Scientist: The target is the septation ring formation regulator EzrA from Canibacter oris: MEKLNEFLQEYDNEALSAELQELQERYTDLRRIERDTVKYSASKRMLSQIRAELDTVAASLQRIERELALRERQAVLV

The starting antibody Fv, numbered sequentially along each chain, is: VH: EVQLVESGGGLVQPGGSLRLSCAASGFLILFSTIHWVRQAPGKGLEWVGAINTRKGTINYADSVKGRFTISADTSKNTAYLQMNSLRAEDTAVYYCARQSRRPLSRALDYWGQGTLVTVSS VL: DIQMTQSPSSLSASVGDRVTITCRASQVINNYLAWYQQKPGKAPKLLIYAASILQSGVPSRFSGSGSGTDFTLTISSLQPEDFATYYCQQGKEYPLTFGQGTKVEIK

Predicted structure:
């Protein structure tokens, strides 16, 4: 917990929000390519790689979303 | 497991052309940024350019703009560096490298072994 | 463009020594700083990213510190396999730029 918060604390809200948007776009594109791969290729190896990437992106999204939410809560309480 | 392999280096005359390949395995270049970095004999590292294959954006160092072209073929999981109008100062080992998956990081976490390009008359 | 200046350019040290290498950026780069190790005839190997975070598989004797413009790579107890050239790299903006390198040699 503390190590994860320490890493993200080095970045301001603008940098975190820009990264969040980039990860959201990447997630959306990965989901589209997953669907196309299922429909047109059916390559199990390629699907496994795409799904591993989806998991990585989802984890990063959750970390950044949580950090931004915590900052918003702290700003309201001050 | 993650691997990058460069190929296509060799000896070429000034003004000549050469095409380098960067074959990736263990990850998809479709969602990666692939960088080219070169190192002249006995010298330091110099960034050449990068391709973000998902967005289709490509960036070059000023020293190579207009002479080098970066591209990718996602169906072959391979990036390319087309080098034209080669000069003696382009002599170097050329590496391809993957940009780290870590957010807010532009570090290069996996590198190929490099391929030597020698430009000599 | 952001210039990266390493110091020293070379150093001689003995096994067991504490080694410190510095890197200065010409502009604020926050924590967009990476350190690489390169041995002769080999590709660079990522040691540290985000100024202070150790890459997976890298021994804990390596550490990075600093933020903004001034950064330090420290090897707490130099080992025989650590004799190499070390580079810093900024990742804040293109073009990506590297320090000129620091060669660590056996004394």
């Amino acid at each position: 917990m503390e190590k994860l918060n320490e890493f993200l604390q080095e970045y301001d809200n603008e940098a975190l929000s820009a990264e969040l948007q980039e990860l959201q776009e990447r997630y959306t594109d990965l989901r589209r390519i997953e669907r196309d791969t299922v429909k047109y290729s059916a390559s199990k190896r390629m699907l496994s790689q795409i799904r591993a990437e989806l998991d990585t992106v989802a984890a990063s999204l959750q970390r950044i979303e949580r950090e931004l939410a915590l900052r918003e809560r702290q700003a309201v309480l001050v | 497991e993650v691997q990058l392999v460069e190929s296509g280096g060799g000896l070429v005359q000034p003004g000549g052309s050469l095409r380098l390949s960067c074959a990736a395995s263990g990850f998809l270049i479709l969602f990666s940024t692939i960088h080219w970095v070169r190192q002249a004999p006995g010298k330091g590292l110099e960034w050449v350019g990068a391709i973000n294959t998902r967005k289709g954006t490509i960036n070059y160092a000023d020293s190579v703009k207009g002479r080098f072209t970066i591209s990718a073929d996602t169906s072959k999981n391979t990036a390319y560096l087309q080098m034209n109008s080669l000069r003696a100062e382009d002599t170097a080992v050329y590496y391809c490298a993957r940009q780290s998956r870590r957010p807010l990081s532009r570090a290069l976490d996996y590198w190929g072994q490099g391929t030597l390009v020698t430009v000599s008359s | 463009d952001i210039q990266m200046t390493q110091s020293p350019s070379s150093l001689s040290a003995s096994v067991g020594d504490r080694v410190t290498i510095t890197c200065r950026a010409s502009q604020v780069i926050n924590n967009y700083l990476a350190w690489y190790q390169q041995k002769p005839g080999k590709a660079p190997k990522l040691l540290i990213y985000a100024a202070s975070i150790l890459q997976s598989g890298v021994p804990s004797r390596f550490s990075g510190s600093g933020s903004g413009t001034d950064f330090t790579l420290t090897i707490s107890s130099l080992q025989p396999e650590d004799f190499a050239t070390y580079y810093c790299q900024q990742g804040k903006e293109y073009p990506l730029t590297f320090g000129q390198g620091t060669k660590v040699e056996i004394k």

Colleague: All structures and binding effects here come from computation rather than measurement.

Scientist: The first step puts glutamine in place of heavy-chain Arg101 and valine in place of heavy-chain Ser105. What happens?

Colleague: Predicted binding is stronger. In CDR-H3, Arg101 forms a salt bridge with the target's Glu53 but sits near its like-charged Arg26; glutamine only grazes both. Valine packs against the target's Phe7, where serine has no steady contact. Less repulsion or added hydrophobic packing could explain the gain. Both changes enter the baseline.

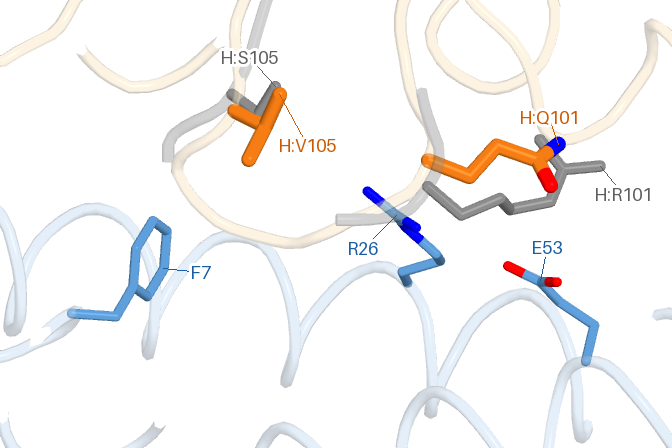
Heavy-chain Gln101 and Val105 with the target's Phe7, Arg26 and Glu53, showing old side chains in gray, new ones in orange and target residues in blue. Only one of the repeated predictions is pictured each time, with dashes for its possible hydrogen bonds; a bond that most other predictions lack is treated as absent in the text.

Scientist: What about proline in place of heavy-chain Phe27, with aspartate in place of light-chain Asn31?

Colleague: That ranks far worse, with no reliable pose. Asn31 hydrogen-bonds to the target's Glu10, which aspartate might repel. Phe27 has no steady target contact, but proline could distort CDR-H1.

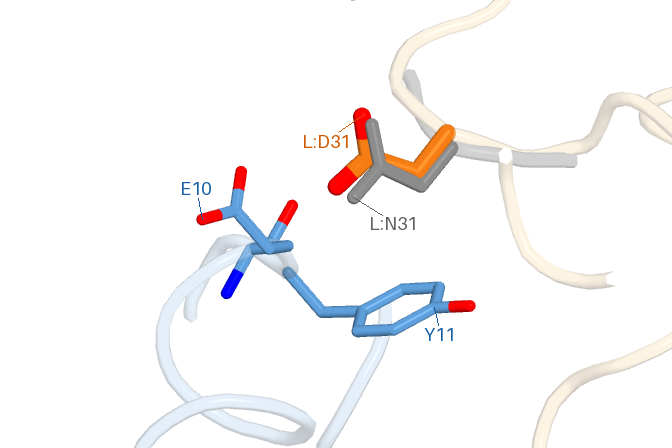
Light-chain Asp31, overlaid on the earlier pose, with the target's Glu10 and Tyr11.

Scientist: And glutamate in place of both heavy-chain Arg54 and Lys55?

Colleague: Predicted binding is much weaker, and the placement becomes uncertain. Both CDR-H2 residues form salt bridges with the target's Glu22, and Arg54 also pairs with its Asp29. Reversing their charges probably turns attraction into repulsion.

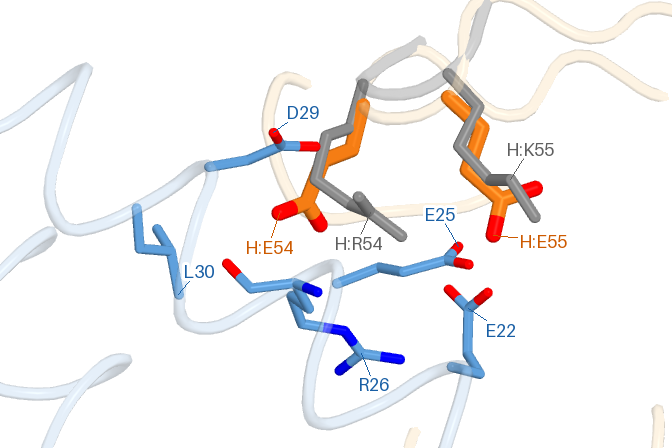
Heavy-chain Glu54 and Glu55, overlaid on the earlier pose, with the target's Glu22, Glu25 and Asp29.

Scientist: How does lysine in place of heavy-chain Pro103 fare?

Colleague: It is predicted to be strongly deleterious, leaving no dependable pose. Proline nestles against the target's Glu19, Leu23 and Ser60. A long, charged side chain may fit poorly there, and CDR-H3 may need proline's rigidity.

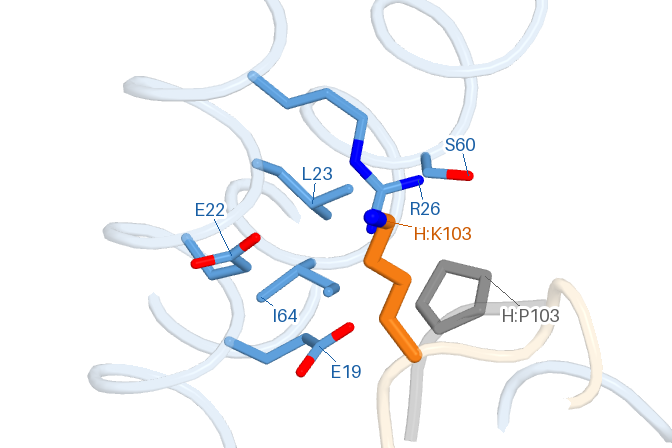
Heavy-chain Lys103, overlaid on the earlier pose, with the target's Glu19, Leu23 and Ser60.

Scientist: Suppose serine returns in place of heavy-chain Val105, with glutamate in place of light-chain Tyr32?

Colleague: The pair is computed to be highly unfavorable, with no clear binding position. Val105 packs on the target's Phe7 and Tyr32 on its Tyr11. Lost packing or a charge beside those rings could be responsible.

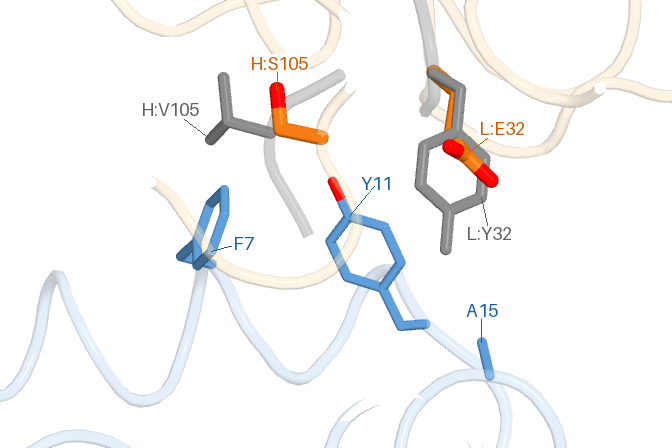
Heavy-chain Ser105 and light-chain Glu32, overlaid on the earlier pose, with the target's Phe7 and Tyr11.

Scientist: What about glutamine in place of light-chain Tyr32?

Colleague: This is predicted to boost binding, and it joins the baseline. Where tyrosine simply packs against the target's Tyr11, glutamine hydrogen-bonds to it and packs on Phe7, so a neutral amide seems to suit this CDR-L1 site. Elsewhere, heavy-chain Arg54 gains a salt bridge with the target's Glu25, while a few packing contacts come and go.

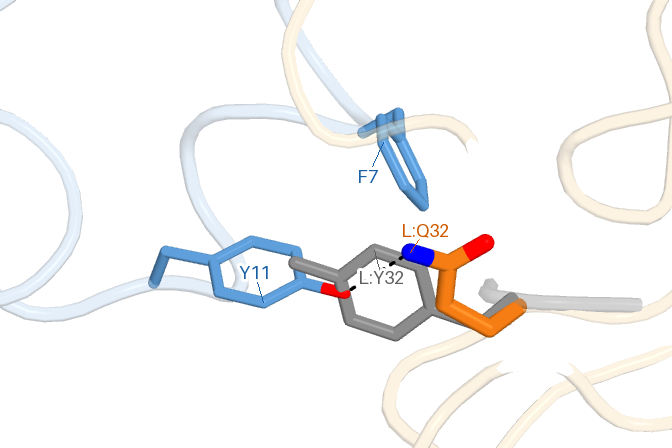
Light-chain Gln32 with the target's Phe7 and Tyr11, with the old binder overlaid on the new pose.

Scientist: Next, alanine in place of heavy-chain Gly26 and aspartate in place of heavy-chain Leu104?

Colleague: That ranks much worse, and no trustworthy pose emerges. Gly26 only brushes the target's Gln49, whereas Leu104 packs on its Leu8, Tyr11 and Glu19, with a backbone hydrogen bond to Glu19. An acid beside that glutamate is a plausible cause, though alanine may contribute.

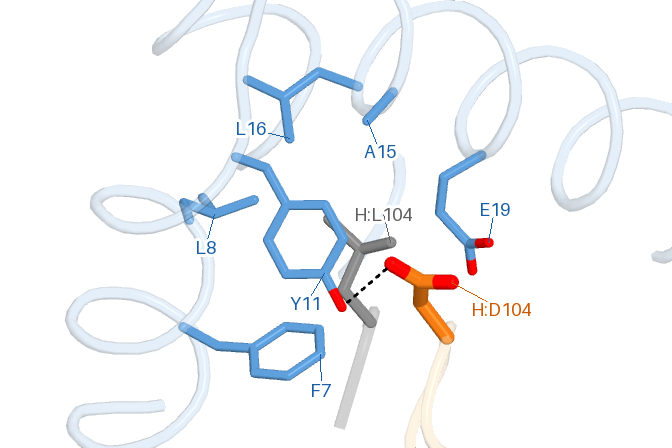
Heavy-chain Asp104 with the target's Leu8, Tyr11 and Glu19.

Scientist: And phenylalanine in place of heavy-chain Leu28?

Colleague: Predicted binding is far weaker. The ring packs on the target's Met46, Gln49, Ile50 and Glu53, but leucine's backbone hydrogen bond to Glu53 disappears. The extra bulk may displace CDR-H1.

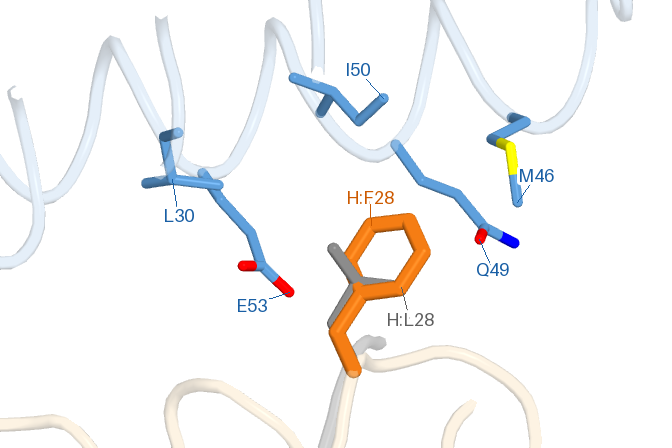
Heavy-chain Phe28 with the target's Met46, Gln49, Ile50 and Glu53.

Scientist: What about serine in place of heavy-chain Arg54, plus isoleucine in place of light-chain Ser52?

Colleague: They are predicted to diminish binding sharply, leaving the pose unresolved. Serine cannot reproduce arginine's salt bridges with the target's Glu22, Glu25 and Asp29. Isoleucine might also disturb Ser52's backbone hydrogen bond to the target's Lys3.

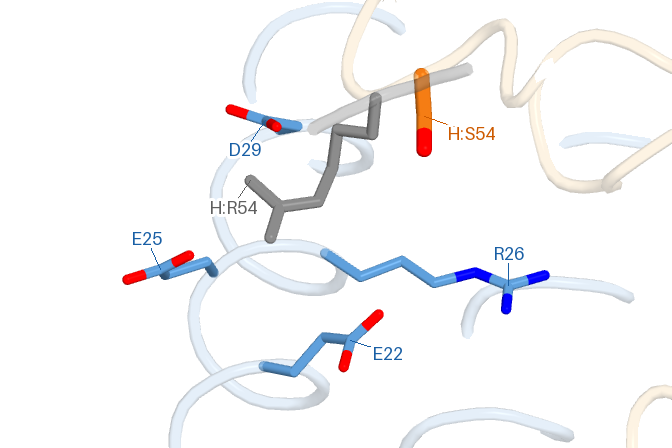
Heavy-chain Ser54 with the target's Glu22, Glu25 and Asp29.

Scientist: And phenylalanine in place of heavy-chain Leu30, with glutamine in place of heavy-chain Arg54?

Colleague: This is computed to be very unfavorable, without a credible pose. Leu30 makes only glancing contact with the target's Ile33. Glutamine is polar but uncharged, so losing the salt bridges looks the likelier cause, though this step cannot separate the two.

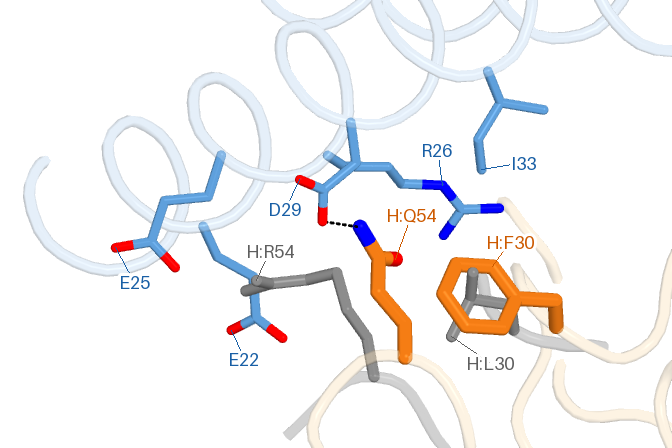
Heavy-chain Phe30 and Gln54 with the target's Glu22, Glu25, Asp29 and Ile33.

Scientist: How about glycine in place of heavy-chain Leu30 and isoleucine in place of heavy-chain Phe31?

Colleague: The pair is predicted to be roughly neutral, so the baseline stays. Glycine gives up only a faint contact. Phe31 covers the target's Arg26, Asp29, Leu30 and Ile33; isoleucine keeps Arg26 and Leu30. Heavy-chain Leu28 now reaches the target's Ile33, perhaps compensating.

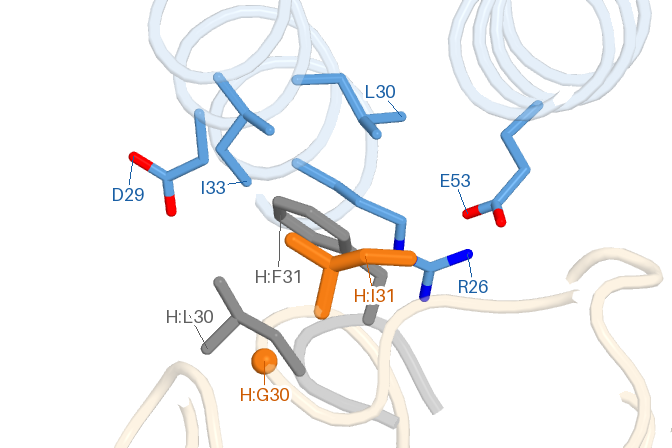
Heavy-chain Gly30 and Ile31 with the target's Arg26, Asp29, Leu30 and Ile33.

Scientist: What of alanine in place of heavy-chain Leu30, with tryptophan in place of heavy-chain Leu104?

Colleague: Predicted binding is much weaker, and the antibody has no well-defined position. Leu30 hardly engages the target, so tryptophan is the likelier cause: it may overfill leucine's space among the target's Leu8, Tyr11 and Glu19.

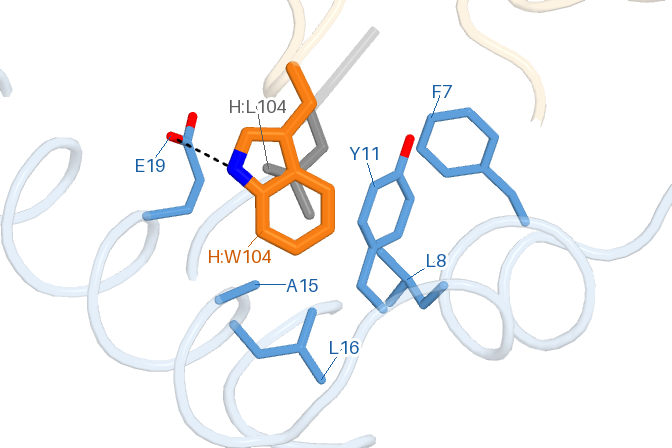
Heavy-chain Trp104 with the target's Leu8, Tyr11 and Glu19.

Scientist: And valine in place of heavy-chain Thr53, with lysine in place of light-chain Asn31?

Colleague: That ranks better, and both changes enter the baseline. Asn31 by now only skims the target's Phe7 and Glu10, whereas lysine packs on both. Its length and positive charge plausibly suit this acidic neighborhood. Heavy-chain Leu104 also trades the target's Leu8 for Phe7. Neither residue at heavy-chain position 53 has steady target contact, but an indirect contribution remains possible.

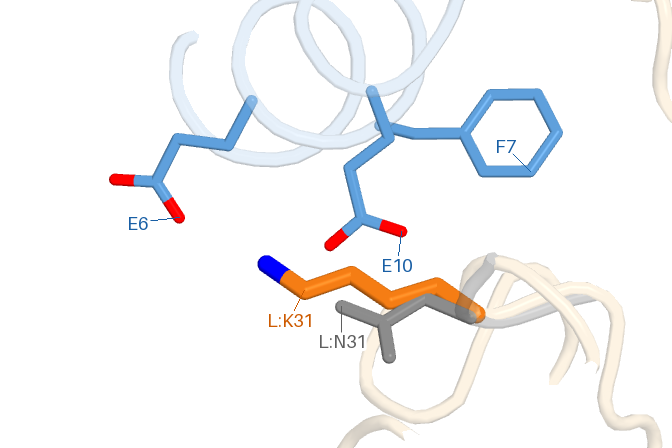
Light-chain Lys31 with the target's Glu6, Phe7 and Glu10.

Scientist: What about phenylalanine in place of heavy-chain Leu28, now with threonine in place of heavy-chain Ile58?

Colleague: This is predicted to be strongly deleterious. The ring lies against the target's Arg45, Met46 and Gln49, and the backbone hydrogen bond to its Glu53 is lost again. Heavy-chain Arg54 also loses its bridge to the target's Glu25. Position 58 makes no steady contact either way, and phenylalanine alone was already costly.

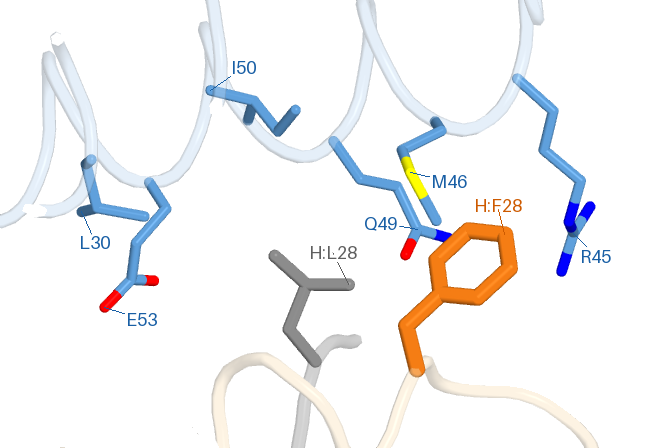
Heavy-chain Phe28 with the target's Arg45, Met46, Gln49 and Glu53.

Scientist: And phenylalanine in place of both heavy-chain Leu30 and Leu104?

Colleague: That ranks worse. Phe30 grazes the target's Asp29 instead of Ile33. Phe104 keeps leucine's packing on the target's Phe7, Tyr11 and Glu19 and adds Leu8, Ala15 and Leu16, but loses the backbone hydrogen bond to Glu19. Broader packing may not repay that loss.

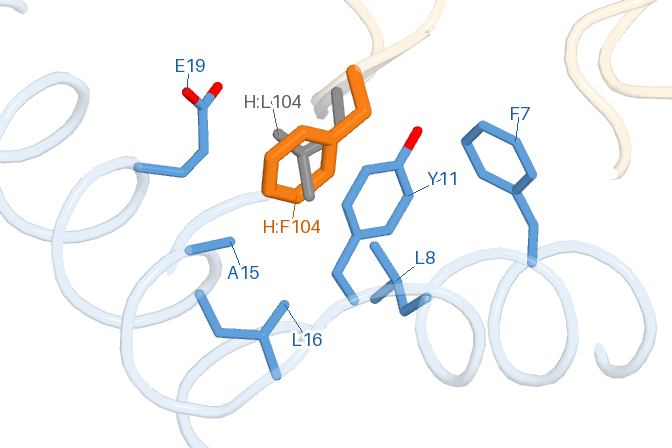
Heavy-chain Phe104 with the target's Phe7, Tyr11, Leu16 and Glu19.

Scientist: How about serine in place of heavy-chain Phe31 and asparagine in place of heavy-chain Leu104?

Colleague: Predicted binding is far weaker, with no convincing pose. Small polar side chains probably cannot replace Phe31's packing around the target's Leu30 and Ile33, or Leu104's against its Phe7 and Tyr11. Either loss could matter.

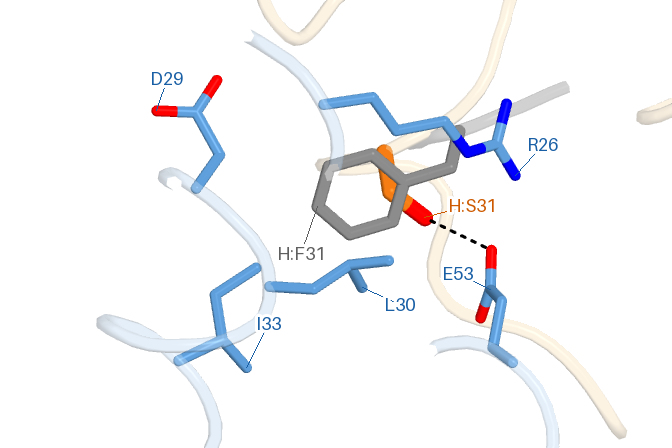
Heavy-chain Ser31 with the target's Arg26, Asp29, Leu30 and Ile33.

Scientist: Which design is best overall?

Colleague: The one with heavy-chain Val53, Gln101 and Val105 and light-chain Lys31 and Gln32. It ranks far better than the start, with a moderately confident predicted interface: VH: EVQLVESGGGLVQPGGSLRLSCAASGFLILFSTIHWVRQAPGKGLEWVGAINVRKGTINYADSVKGRFTISADTSKNTAYLQMNSLRAEDTAVYYCARQSQRPLVRALDYWGQGTLVTVSS VL: DIQMTQSPSSLSASVGDRVTITCRASQVINKQLAWYQQKPGKAPKLLIYAASILQSGVPSRFSGSGSGTDFTLTISSLQPEDFATYYCQQGKEYPLTFGQGTKVEIK

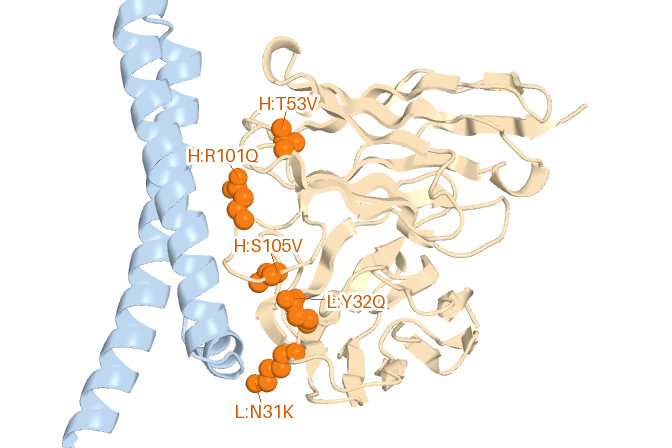
The final complex, with the target in pale blue, the binder in pale orange and changed side chains as orange spheres.

Scientist: So what does this target want?

Colleague: Around its Phe7, Glu10, Tyr11 and Glu19, the predictions favor modestly sized hydrophobic side chains at heavy-chain 104 and 105, a neutral amide at light-chain 32 and lysine at light-chain 31, with proline kept at heavy-chain 103. The target's Glu22, Glu25 and Asp29 appear to want positive charge from heavy-chain Arg54 and Lys55, and its Leu30 a hydrophobic partner at heavy-chain 31. Heavy-chain Leu28 and Leu104 seem best left to keep their backbone hydrogen bonds.

The predictions argue against acids facing the target's acidic patches, aromatic bulk at heavy-chain 28 or 104, and small polar residues at the hydrophobic contacts. Many of these preferences come from paired changes, so their individual weight remains uncertain.